# Mutating a minibinder against dual specificity protein phosphatase 19

A tryptophan on a surface loop is the most distinctive residue of this site, which also includes nearby leucines, aspartates and arginines. The target is dual specificity protein phosphatase 19 from Strongyloidea, identified by orthology to a human protein, and the binder is a 64-residue minibinder with three helices. Nothing here is measured; every structure and outcome is a prediction.

Target sequence: MCCVSVQTFSLSHSAFSGVSKRRQKKVERAARMGFVVDLEPDLQLAKICPGLYLGSQDVAGDLSILQSEGITHIANCATGVPNYYPKKFKYLSLEVLDLPWTDIVHDFPKVHGFIKNCVDNGGKVLVHCNAGISRAATFVISYLMAYHHMPLQLALETVKKARPKVRPNVGFMKQLASFEQSLRT

Starting binder: QESYFKGIKDPKLRERGEKAAEAVERIYRKKGPLSSKEIEKILDRELRKYGMSFEDVKPFFTNI

At the start, binder Tyr4, Ala21, Val24, Tyr28 and Ile39 gather around target Trp101. Binder Phe54, Phe60 and Phe61 meet target Leu97, Phe35 and Leu99 respectively, while the binder's C-terminal end runs past target Asn130 and Arg135. Each round mutates the best design so far and is compared with it.

## Round 1: L13F and L34F

The model says L13F with L34F greatly weakens the interface. Binder Phe13 rests on target Met33 as the leucine does. Binder Leu34 forms backbone hydrogen bonds with target Trp101 and Asp103, but Phe34 keeps only the latter, and binder Ile39 loses target Leu97 and Thr102. Extra bulk may disturb the fit along this loop, though either mutation could be responsible. The starting design stays.

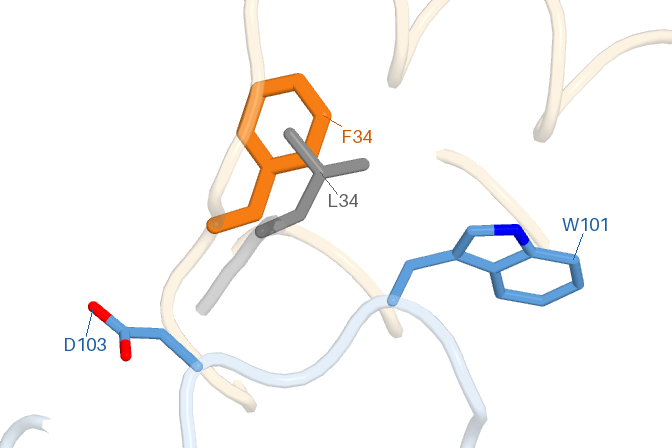
L34F beside target Trp101 and Asp103, with the old side chain gray, the new one orange and target residues blue. The close-ups each come from a single predicted structure, whose polar contacts are dashed; the text goes by what most predictions agree on, which may be fewer bonds.

## Round 2: P33K

The predicted change in binding for P33K is a large decrease. Binder Pro33 sits against target Asp103 and Gln175, whereas lysine only grazes Asp103 despite its opposite charge. The binder shifts, and its Leu34 loses the backbone bond to target Trp101. Proline's rigidity probably helps line up the neighbouring backbone.

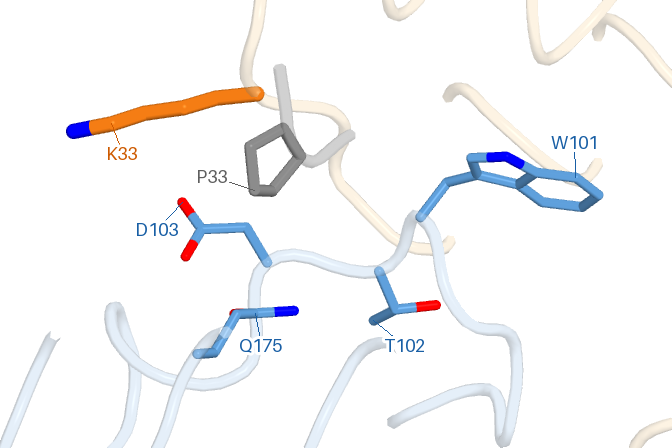
P33K with target Trp101, Thr102, Asp103 and Gln175.

## Round 3: Y28R and T62L

Y28R with T62L is expected to weaken the complex severely. The pair replaces the binder's Tyr28 ring on target Trp101 with a charged chain, and puts a larger, nonpolar residue where binder Thr62 meets target Thr79, Asn130 and Arg135. The variant cannot be placed reliably on the target, so there are no new contacts to interpret.

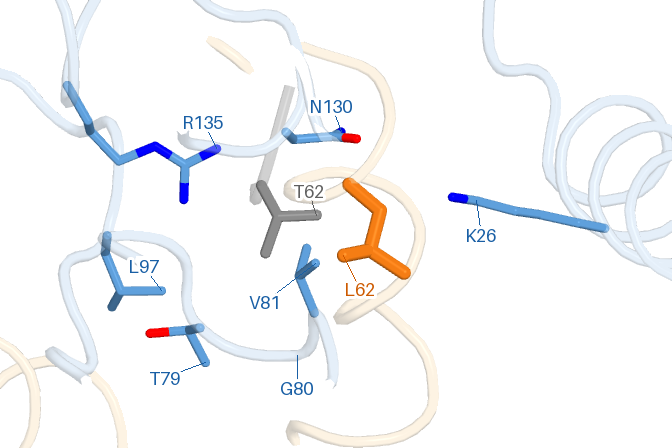
T62L with target residues including Thr79, Asn130 and Arg135.

## Round 4: D10L and D56N

For D10L with D56N, the computed call is worse. Binder position 10 hardly reaches target Met33 with either side chain. Binder Asp56 has a salt bridge to target Arg29, while neutral Asn56 finds no lasting contact. The missing charge pair is the likelier cause, although it is not tested alone.

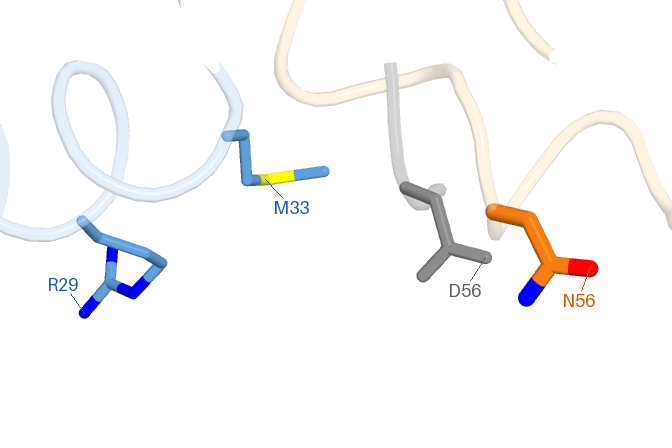
D56N near target Arg29 and Met33.

## Round 5: P33S

If P33S is tested, it should come out behind the best design so far. Serine still touches target Asp103 but gives up target Gln175, and binder Leu34 again loses its bond to target Trp101. A long side chain and a short one now share that defect, which supports a backbone-shaping role for proline.

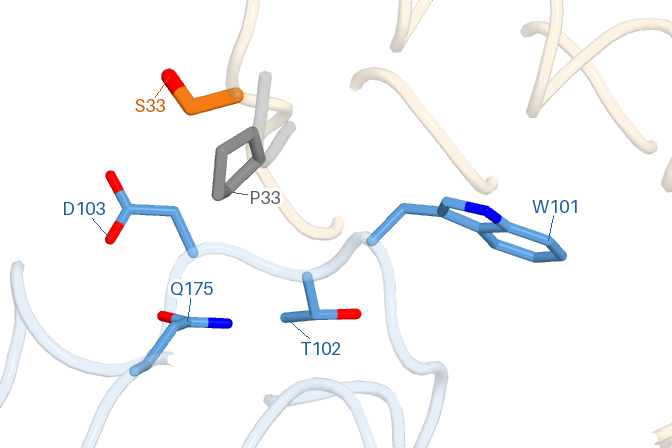
P33S with target Trp101, Thr102, Asp103 and Gln175.

## Round 6: K58L and T62N

With K58L and T62N, predicted affinity for the target increases. Binder Lys58 only brushes target Thr79, while Leu58 settles against it. Binder Thr62 also leans on that threonine and uses its backbone to bond with target Asn130 and Arg135. Asn62 keeps the Asn130 bond and uses its side-chain amide to reach the target's Thr79 backbone and Arg135.

A plausible reading is that leucine covers the nonpolar part of target Thr79 while asparagine satisfies the polar groups nearby. The credit cannot be divided, and both mutations are carried forward.

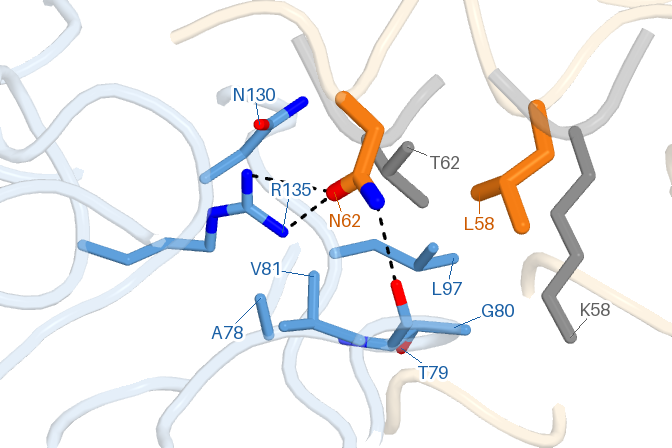
T62N and K58L with target residues including Thr79, Asn130 and Arg135.

## Round 7: I64R

According to the model, I64R strengthens the interface. Binder Ile64 already makes backbone bonds to target Ala131 and Gly132 and lies against target Ile133. Arginine keeps these, extends the backbone bonding to Ile133 and touches target Ser134. It also forms a salt bridge with target Asp98 and a hydrogen bond to the backbone of target Arg167. Its long stem and charged tip appear to use polar partners that isoleucine cannot. I64R is carried forward.

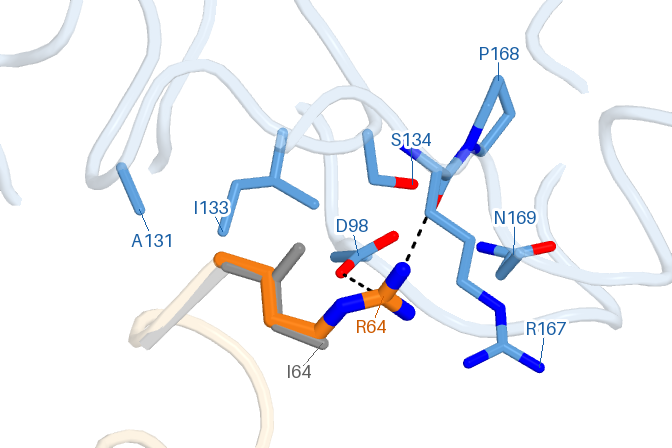
I64R with target residues including Asp98, Ile133, Ser134 and Arg167.

## Round 8: N62L and R64D

Computed binding drops sharply for N62L with R64D. Binder Leu62 loses the hydrogen bonds to target Thr79, Asn130 and Arg135. Binder Asp64 gains a salt bridge to target Arg135 and contact with target Cys129, but puts a negative charge beside target Asp98. Repulsion and the lost bonds may both outweigh those gains, so a well-connected residue is no guarantee of a better design.

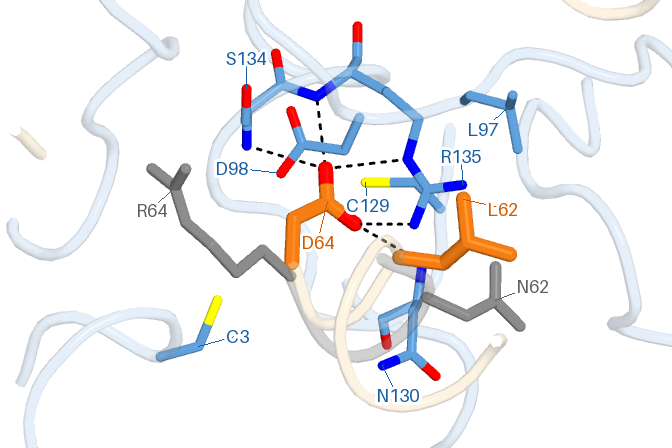
R64D and N62L with target residues including Asp98, Cys129, Asn130 and Arg135.

## Round 9: R64Y

R64Y is expected to weaken the complex. Binder Tyr64 preserves the backbone bonds to target Ala131, Gly132 and Ile133, but lacks arginine's links to target Asp98 and Arg167. With the backbone bonding intact, this suggests that arginine's tip matters in its own right.

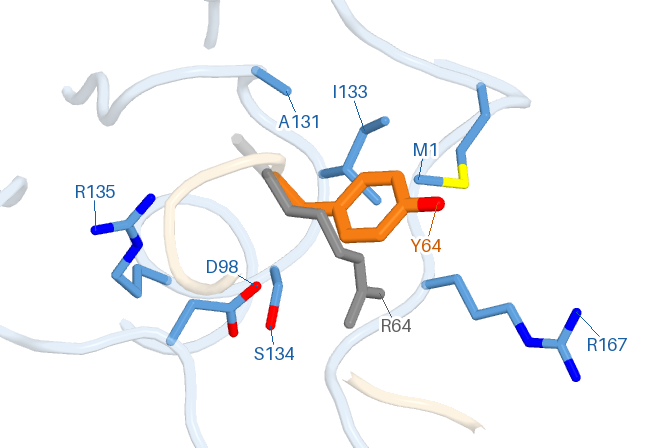
R64Y with target residues including Asp98, Ala131, Ile133 and Arg167.

## Round 10: G7Y and L34K

The predicted verdict on G7Y with L34K is much worse. Binder Tyr7, like the glycine, only skims the target near Gly34, and binder Lys34 retains the backbone bonds to target Trp101 and Asp103. Binder Arg64 loses its bond to target Ala131, but the contacts do not explain so large a drop. An effect on the binder's own loops is possible.

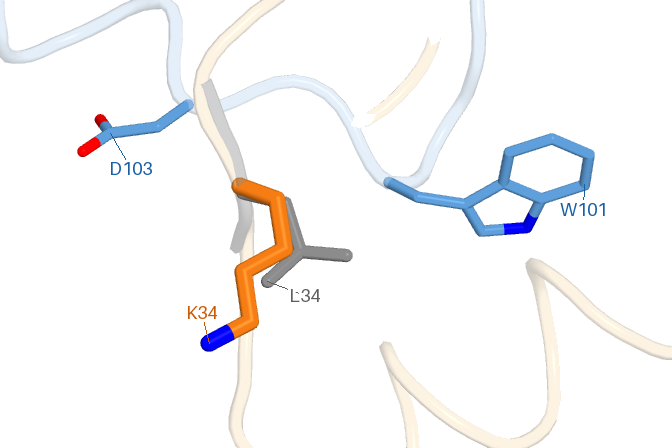
L34K beside target Trp101 and Asp103.

## Round 11: F61H

In a test, F61H is predicted to trail the best design so far. Binder Phe61 lies on target Leu99. Histidine keeps that contact, adds target Leu97 and Asp98, and bonds to the Asp98 backbone. Meanwhile, binder Arg64 loses its bonds to target Ala131 and Gly132 and its packing against target Ile133. The polar ring's local gains seem to come at the expense of the binder's tail.

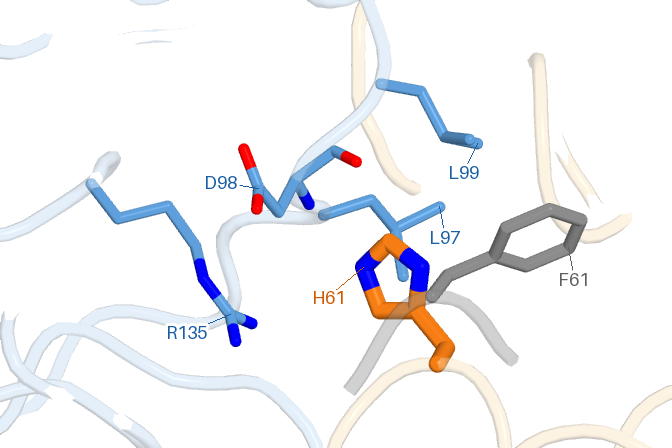
F61H with target Leu97, Asp98, Leu99 and Arg135.

## Round 12: Y28Q

The Y28Q variant's modelled affinity falls steeply. Binder Gln28 still touches target Trp101, so the pattern of contacts alone does not account for it. The likely difference is their quality, since a flexible amide offers the indole less flat, nonpolar surface than a tyrosine ring does.

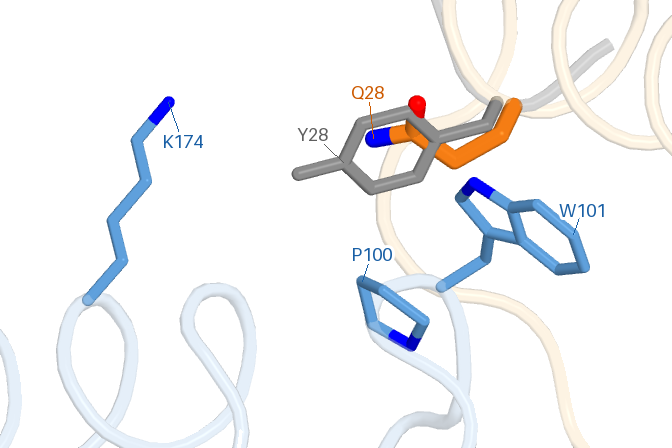
Y28Q with target Pro100, Trp101 and Lys174.

## Round 13: F60T and R64K

The model finds a weaker interface for F60T with R64K. Binder Thr60 still meets target Phe35, though with a smaller side chain. Binder Lys64 keeps the positive charge and backbone bonds, yet forms neither the salt bridge to target Asp98 nor the bond to target Arg167. Charge alone may not replace arginine's geometry, but the lost ring could also contribute.

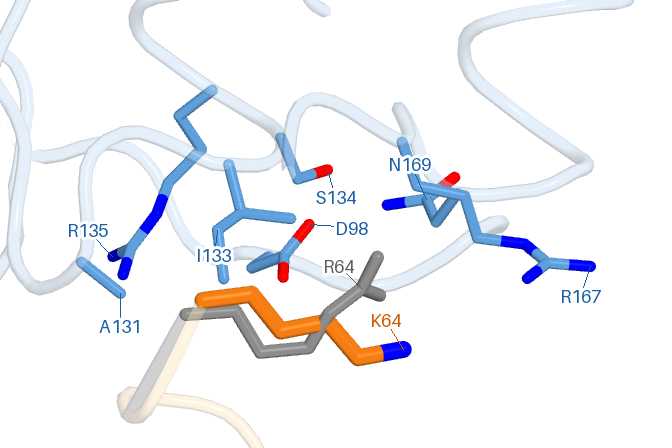
R64K with target residues including Asp98, Ile133, Ser134 and Arg167.

## Round 14: F54L

For F54L, the predicted change in binding is a decrease. Binder Phe54 rests on target Leu97, while Leu54 has no persistent contact with the target. Binder Glu40 now touches that target leucine, apparently without compensating. Position 54 seems to need reach as well as hydrophobicity.

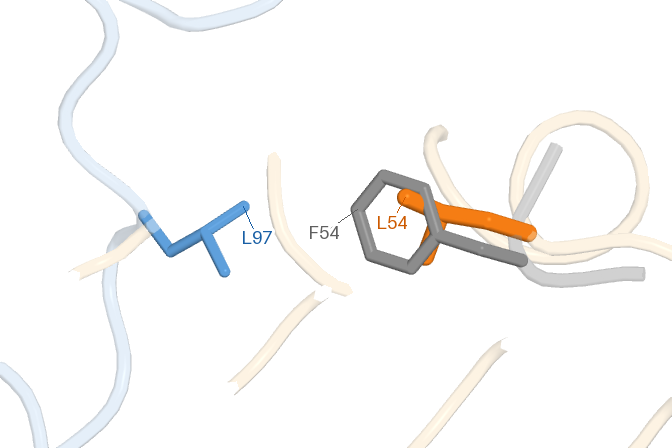
F54L beside target Leu97.

## Round 15: E40V and R64Y

E40V with R64Y is expected to give a weaker complex. Binder position 40 stays at the fringe of target Leu97. Binder Tyr64 touches target Met1 and Ile133, but again loses target Asp98 and Arg167, and its backbone now bonds only to target Ala131. The result resembles R64Y alone, with no sign of rescue by valine.

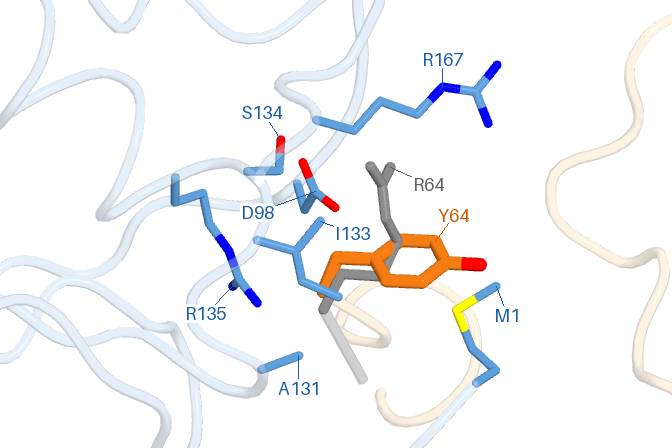
R64Y with target residues including Met1, Asp98, Ile133 and Arg167.

## Round 16: S36N and L58F

The computed call for S36N with L58F is far worse. Binder Ser36 hydrogen-bonds to the backbone of target Glu95 and Leu97, whereas Asn36 loses those bonds and sits loosely near target Thr102 and Asp103. Binder Leu34 also loses its bond to target Trp101, while binder Phe58 stays on target Thr79. Asparagine may be too long for the serine's place, although the added ring could share the blame.

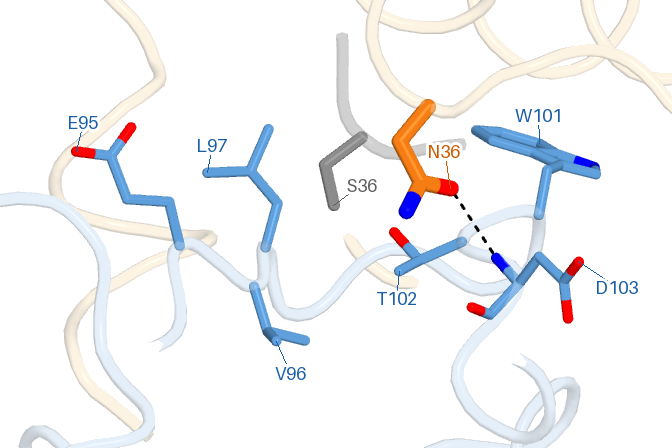
S36N with target residues including Glu95, Leu97, Thr102 and Asp103.

## Round 17: P59R and R64N

If tested, P59R with R64N should fall well behind the best design so far. Binder Pro59 scarcely contacts target Arg29, while Arg59 reaches target Lys26 and brings its positive charge close to that arginine. Binder Asn64 keeps only glancing contacts in place of the salt bridge and hydrogen bonds. Repulsion and a loosened tail are both plausible causes.

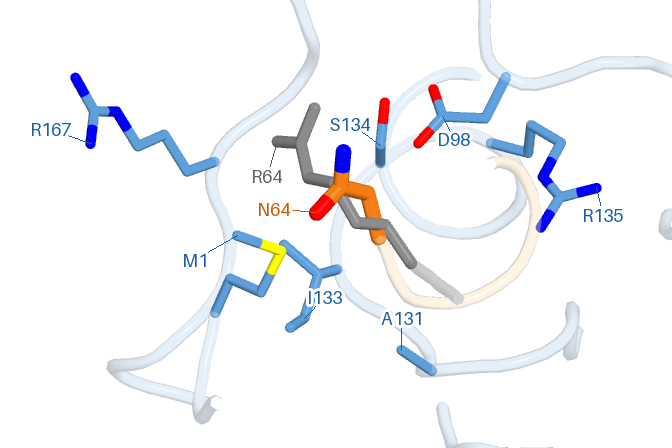
R64N with target residues including Asp98, Ala131, Ile133 and Ser134.

## Round 18: G7F and S36N

With G7F and S36N, predicted affinity decreases greatly. Binder Phe7 settles on target Phe35, which glycine hardly reaches, but binder Lys9 loses target Gly34. Binder Asn36 keeps the bond to target Glu95 and still touches target Leu97, yet no longer bonds to its backbone. Both S36N variants lose that bond, which casts suspicion on asparagine without isolating it.

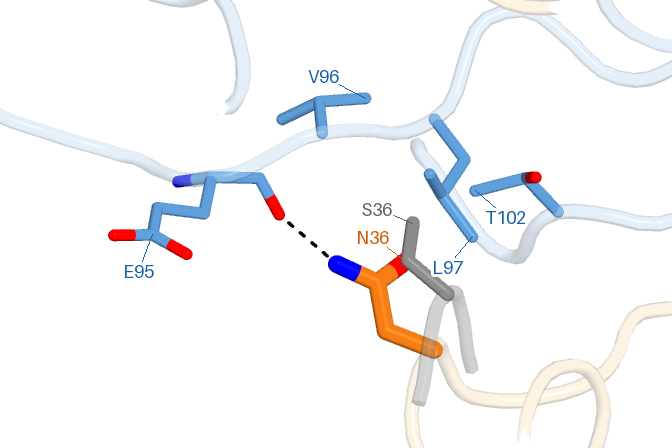
S36N with target Glu95, Val96, Leu97 and Thr102.

## The best design: K58L, T62N and I64R

The best design comes from round 7 and carries K58L, T62N and I64R. It is predicted to be far better than the start, and its interface is modelled with confidence.

Final binder: QESYFKGIKDPKLRERGEKAAEAVERIYRKKGPLSSKEIEKILDRELRKYGMSFEDVLPFFNNR

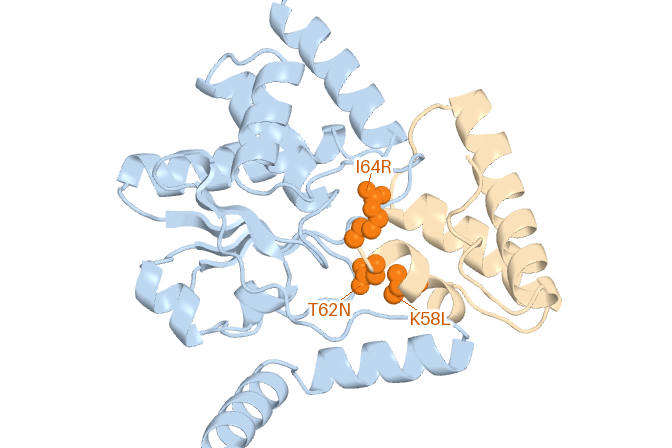
The final complex, with the target pale blue, the binder pale orange and the side chains changed by K58L, T62N and I64R as orange spheres.

## What this target wants from a binder

The predictions favor nonpolar cover for target Trp101, Leu97 and Leu99, with aromatic binder residues Tyr28, Phe54 and Phe61 each outperforming the single substitution tried. Along the same target loop they favor backbone hydrogen bonding, with binder Pro33 apparently positioning Leu34 and, on less direct evidence, a small hydroxyl at binder position 36.

At the binder's C-terminal end, they favor Leu58 and Asn62 together around target Thr79, and Arg64 linking target Asp98 to the Arg167 backbone while its own backbone bonds to target Ala131 through Ile133. Paired mutations also suggest keeping binder Gly7, Leu34 and Phe60, along with an acid at binder position 56 facing target Arg29.

The modelled results argue against replacing the proline or trading those aromatic residues for smaller or more polar ones. More tentatively, they warn against leucine at binder position 62, negative charge beside target Asp98 and positive charge beside target Arg29.